# Shaping a minibinder against PqqD

The target was coenzyme PQQ synthesis protein D (PqqD) from Halomonas.

Target sequence: MSNPLLENTALLVRTPNLIAADLDGELVMMDAQAGCYYGISGVGTRAFELLETPISIDGLVEIITHEYEVGPETCRREMQAFVQALMENGLVRPVSQ

Starting binder: SNSGKKNGFELDPVPPPNPELARLLIRDAELERQKREVGRPDAEIERQLRETKRKIRELFRKLLREYERRMAQ

The predicted pose of the binder on its target:
Amino acid sequence: MSNPLLENTALLVRTPNLIAADLDGELVMMDAQAGCYYGISGVGTRAFELLETPISIDGLVEIITHEYEVGPETCRREMQAFVQALMENGLVRPVSQ
Amino acid sequence: SNSGKKNGFELDPVPPPNPELARLLIRDAELERQKREVGRPDAEIERQLRETKRKIRELFRKLLREYERRMAQ
Repeated sequence: MSNPLLENTALLVRTPNLIAADLDGELVMMDAQAGCYYGISGVGTRAFELLETPISIDGLVEIITHEYEVGPETCRREMQAFVQALMENGLVRPVSQ
Repeated sequence: SNSGKKNGFELDPVPPPNPELARLLIRDAELERQKREVGRPDAEIERQLRETKRKIRELFRKLLREYERRMAQ
């Protein structure tokens, strides 16, 4: 049984201690604890910037569809997949308490 | 694993740590901090940022290409 608040309305935030360089809309970053590097581009770069402060998937979709020419349903599906990948790699976490 | 996850965030980890890339990323962060503290355009800071970012892009793409080659066996 899934908790709807943890899916689209749950607040998420970037994992602390990530070092990132913005290369004109492409992002290269390092997770010092895992020793891994990651590249993000396009809409994903903007979404990751927004995750510097707590925001939900619904919040991300609202901002992105306002800033980019993308349909709301497409944006939500792509954002859900993107955020899930970020969480699986420890780059984003739910806001606890 | 699934090969169909190419949605604007590609998880292209470069598993071996690379001290040079780490150093460049830290340098970029420091220069960006200095830029914010100055609060106005500064030609030397901008020059150093451009050079640092160019080196990051080049090194990251080289490391990613090497990683992809290793994954292909």

All structures and binding effects here were predicted by a model, so experiments could tell a different story.

## The first helix and the opening loop

The variant combining N18S and L25F was expected to be a far weaker binder than the starting design, which remained the template. Binder Asn18 had hydrogen-bonded through its backbone to target Tyr37, while Leu25 lay against target Val28 and Tyr37. The variant could not be placed reliably on the target. A phenyl ring may have been too bulky, though Ser18 could also have contributed.

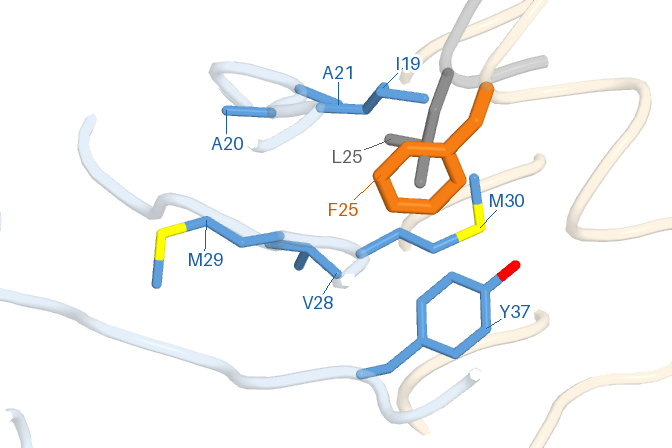
L25F near target Val28, Met30 and Tyr37, with the old side chain in gray, the new one in orange and target residues in blue. Throughout, dashed lines are the polar contacts of just the one model drawn; the discussion ignores those that don't recur across predictions.

Together, F9L, E10Q and P13F were far superior by the score, and this variant became the template. In the binder's loop, Phe9 had rested on target Phe82; Leu9 also reached Val43, Glu78 and Met79, suggesting that a branched side chain fitted better between the target's helices. Binder Gln10 stayed peripheral, like the glutamate before it. In the binder's strand, Pro13 had only grazed target Tyr37, whereas Phe13 lay against Cys36 and Tyr38. Binder Leu25 also gained target Met30.

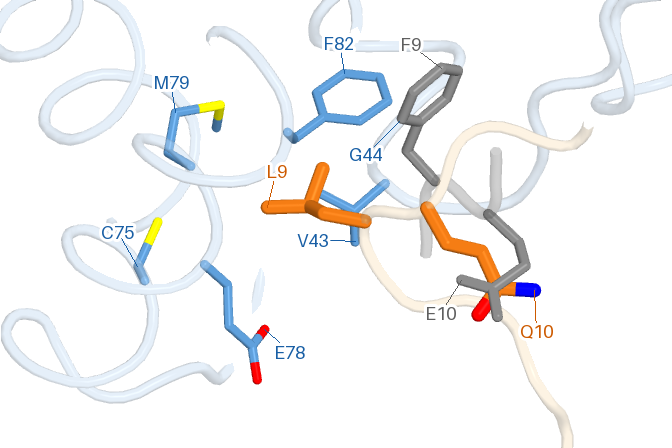
F9L and E10Q near target Val43, Glu78, Met79 and Phe82, with the old binder overlaid on the new pose.

Pairing L9M with K53N gave a design inferior to this template by the score. Binder Met9 kept leucine's partners and added target Gly44. In the second helix, Asn53 still touched target Leu23 but lacked lysine's hydrogen bond to the backbone of target Asp22, perhaps because it was too short.

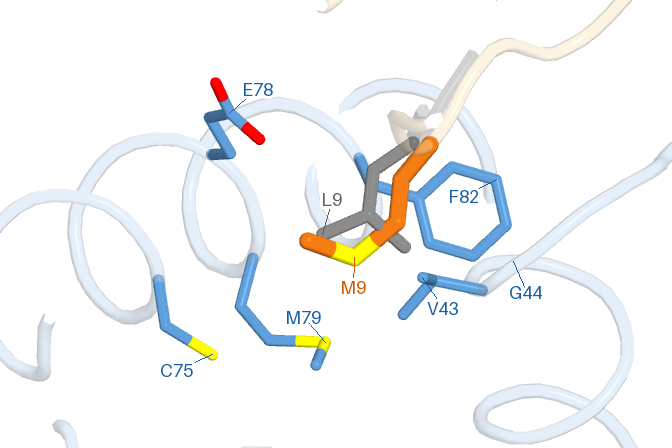
L9M among target Val43, Gly44, Glu78, Met79 and Phe82.

## Around target Tyr37 and Tyr38

With D12N, P17M and L25R, the design was expected to be a much weaker binder. No dependable bound arrangement emerged. In the template, Asp12 paired backbone to backbone with target Gly39, Pro17 skimmed the surface, and Leu25 covered target Val28, Met30 and Tyr37. Placing a charge on that greasy patch was a plausible cause.

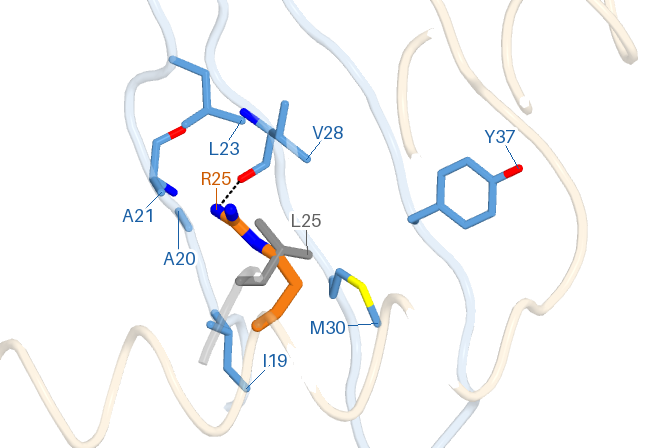
L25R beside target Val28, Met30 and Tyr37.

The substitutions L11Q and N18R were far inferior by the score. Binder Leu11 had nestled among target Tyr38, Ile40, Ala85, Leu86, Asn89 and Leu91, but Gln11 retained only Tyr38. Binder Asp12 also stopped packing against target Gly39. Since Arg18 preserved the backbone bond to target Tyr37, the likelier problem was a polar amide at a mostly hydrophobic site.

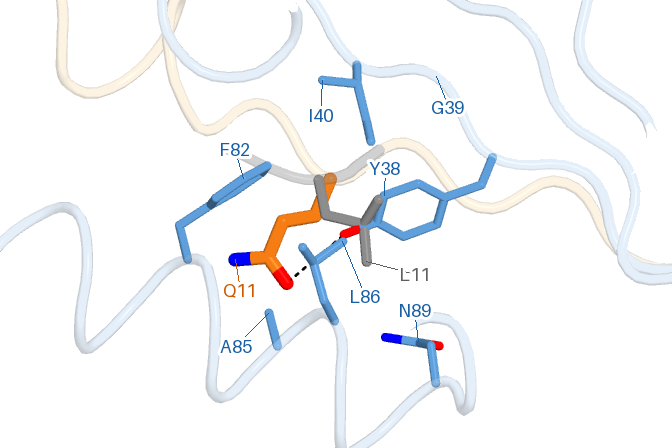
L11Q near target Tyr38, Ile40, Ala85, Leu86 and Asn89.

Introducing L21A and I26A was expected to make a far weaker binder, and left its position on the target uncertain. Binder Leu21 had leaned on target Tyr37, while Ile26 only brushed target Ile19 and Met30. Trimming both may have removed useful packing against the target or within the binder.

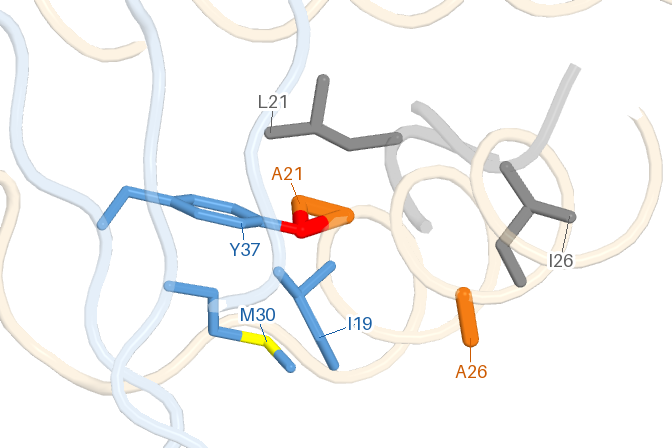
L21A and I26A near target Ile19, Met30 and Tyr37.

## The loop facing the target's helices

A variant carrying L9K and A22P proved far inferior by the score. Binder Lys9 made no lasting contact, consistent with a charged group avoiding leucine's largely nonpolar site. Pro22 kept alanine's contact with target Met30 and added Tyr37, although proline can strain a helix. Binder Gln10 gained a backbone bond to target Ser41 and contacts with Gly44 and Phe82, but binder Leu11, Asp12 and Leu25 each lost some packing.

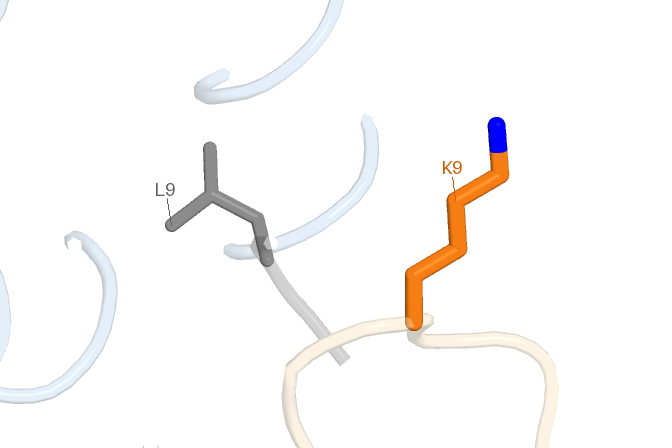
L9K with the old binder overlaid on the new pose and no target residue near enough to draw.

Q10M with R57I was expected to yield a much weaker binder. Met10, like glutamine, hardly met the target. Binder Arg57 had formed a salt bridge with target Glu26 and a hydrogen bond to the backbone of target Leu23; isoleucine could supply neither, though it still touched Leu23. Packing by binder Leu11, Asp12 and Ile56 also thinned.

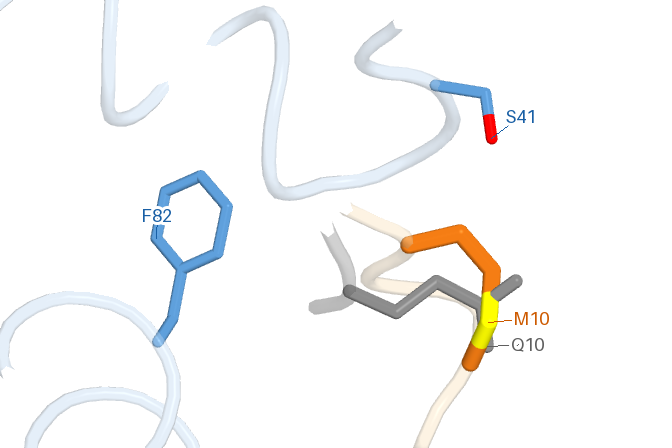
Q10M near target Ser41 and Phe82.

The combination of L11I, A22L and F60Y was far inferior by the score. Binder Ile11 gained target Phe82 but lost Ile40, Asn89 and Leu91, hinting that shape mattered here as well as hydrophobicity. Leu22 stayed on target Met30, and Tyr60 added a hydrogen bond to the backbone of target Gly39 while losing Tyr37. Binder Asp12 and Leu25 also gave up some packing.

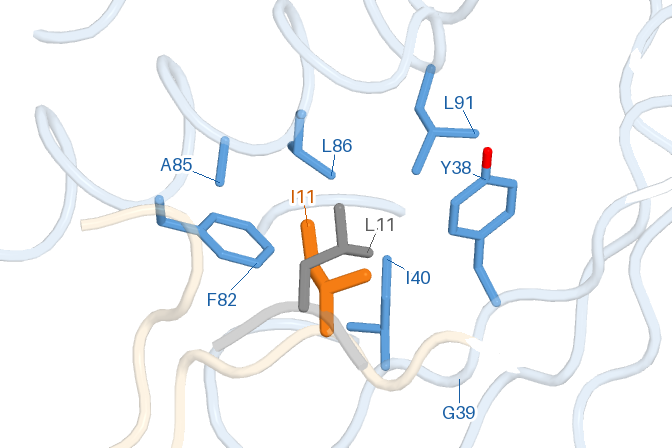
L11I among target Tyr38, Ile40, Phe82, Ala85 and Leu86.

## The paired strand and its neighbours

F13L and V14A produced what was expected to be a weaker binder. Leu13 still met target Cys36 and Tyr38, and Ala14 kept valine's backbone bond to target Tyr37. The smaller side chains may have buried less surface, but the contacts did not explain the decline.

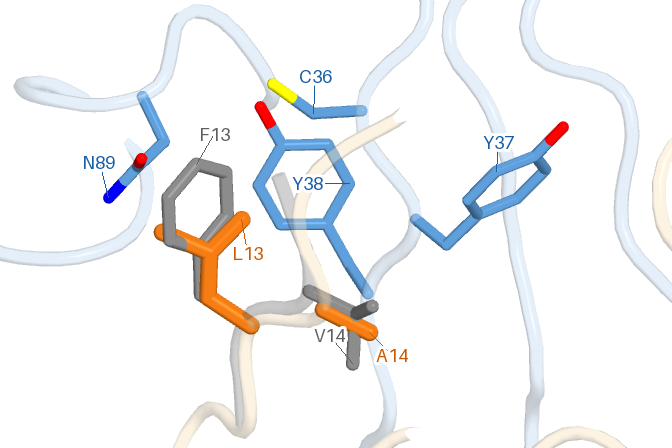
F13L and V14A beside target Cys36, Tyr37 and Tyr38.

The variant with Q10D and E37A was superior by the score and became the template. Binder Asp10 grazed target Gly39, Ile40 and Phe82 just as glutamine had, and binder position 37 had no stable contact before or after. Elsewhere, binder Val14 settled against target Tyr37 and Pro16 against target Gly35 and Cys36, while Leu25 lost target Met30. The benefit may therefore have been indirect.

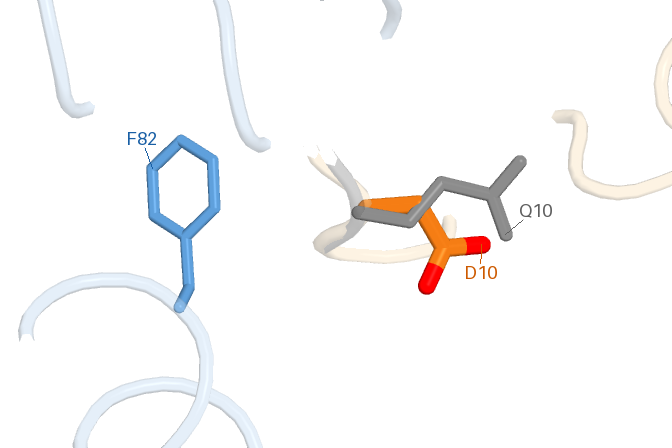
Q10D next to target Phe82.

Adding K5E, D12E and F13L left the design inferior to the new template by the score. Binder position 5 remained unengaged, and Glu12 preserved the backbone bond and packing with target Gly39. Leu13 held target Tyr38 but lost Cys36. Binder Val14 also lost its packing on target Tyr37, although Leu25 regained target Met30. Looser packing along the strand was one possible explanation.

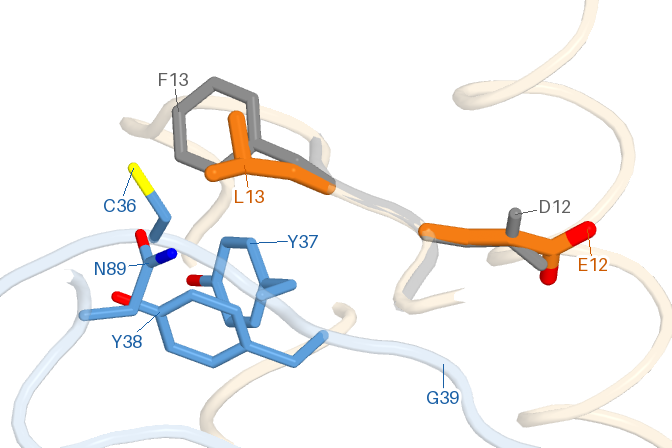
D12E and F13L along target Cys36, Tyr37, Tyr38 and Gly39.

After D12F and R57M, a far weaker binder was expected. Phe12 maintained aspartate's contacts with target Gly39. Met57 touched target Leu23 but lost the bond to its backbone and the salt bridge to target Glu26, as Ile57 had, again suggesting a role for arginine's charged tip. Binder Leu11 and Pro16 lost contacts too.

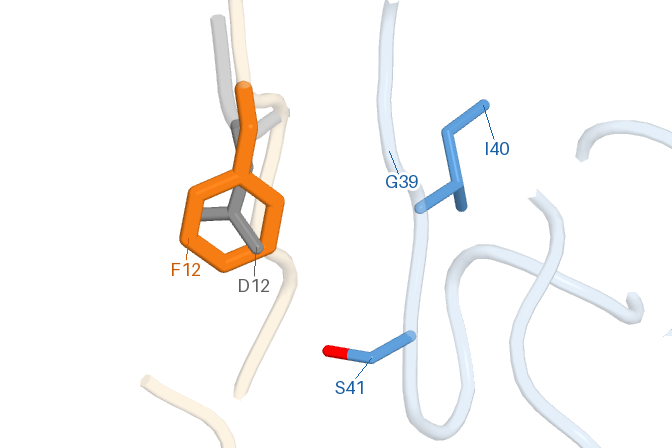
D12F near target Gly39, Ile40 and Ser41.

Combining F13L with L25Y was far inferior by the score, and no trustworthy complex was predicted. Binder Phe13 had covered target Cys36 and Tyr38, and Leu25 had sat on target Val28 and Tyr37. Earlier Leu13 variants had stayed docked, so suspicion fell on the large ring at position 25.

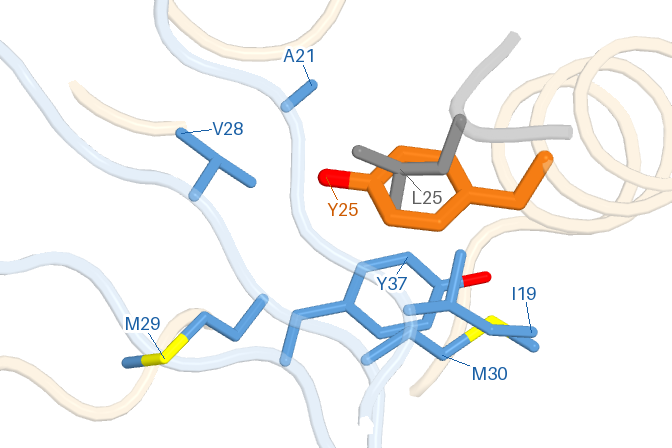
L25Y facing target Val28, Met30 and Tyr37.

The F13P and L21M variant was expected to be a much weaker binder. Met21 preserved leucine's contact with target Tyr37, but binder Val14 no longer packed there. Pro13 left target Cys36 and Tyr38 without finding another partner. Proline's constrained backbone probably suited the strand poorly.

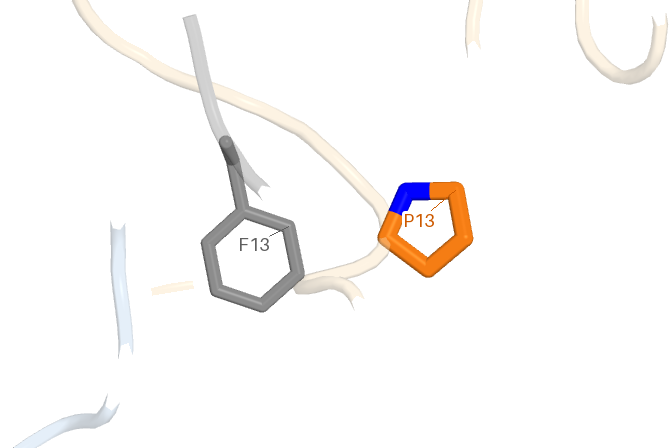
F13P with the old binder superimposed on the new pose and no target residue within drawing range.

With F13I and P16E, the design was superior by the score and became the template. Binder Ile13 kept target Tyr38 but lost Cys36, and Glu16 only skimmed target Gly35 and Tyr37, where proline had rested on Gly35 and Cys36. Binder Leu25 recovered target Met30, while Val14 and Asn18 lost packing against target Tyr37. Isoleucine's preference for strands may have helped, but the contacts did not account for the gain.

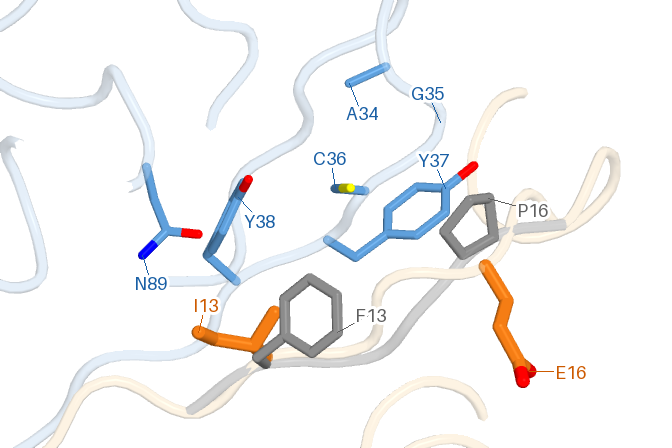
F13I and P16E beside target Gly35, Cys36, Tyr37 and Tyr38.

## The whole interface

That variant was the best overall, carrying F9L, E10D, P13I, P16E and E37A relative to the start. It was expected to be a far stronger binder than the starting design, and its interface was predicted with confidence.

Final binder: SNSGKKNGLDLDIVPEPNPELARLLIRDAELERQKRAVGRPDAEIERQLRETKRKIRELFRKLLREYERRMAQ

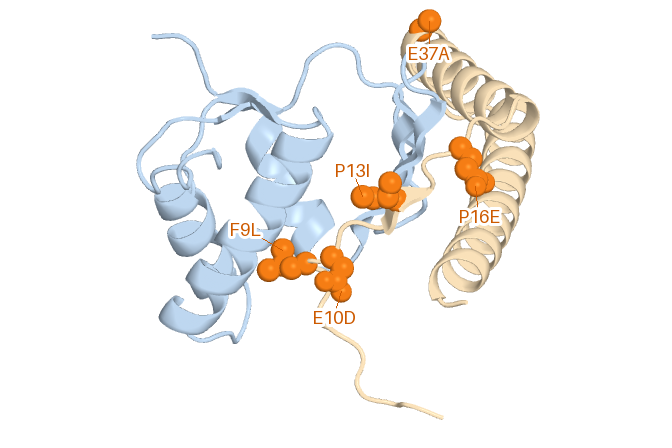
The final complex, with the target in pale blue, the binder in pale orange and side chains that differ from the start as orange spheres.

## What PqqD wanted from a binder

Because substitutions always came in groups, preferences at single positions were inferences. The predictions favored leucine at binder position 9, among target Val43, Met79 and Phe82; at 11, among target Tyr38, Ile40 and Leu86; and at 25, over target Val28, Met30 and Tyr37. They also favored a strand whose positions 12 and 14 bonded to the backbone of target Gly39 and Tyr37, with isoleucine or phenylalanine at 13 against target Tyr38.

The favored designs kept binder Leu21 and Phe60 as hydrophobic cover around target Tyr37. They also kept long, basic side chains in the second helix: Lys53 reaching the backbone of target Asp22, and Arg57 and Arg61 pairing with target Glu26.

The changes to avoid, by these predictions, were lysine at binder position 9, glutamine or isoleucine at 11, proline or leucine at 13, an aromatic ring or arginine at 25, and a nonpolar replacement for Arg57.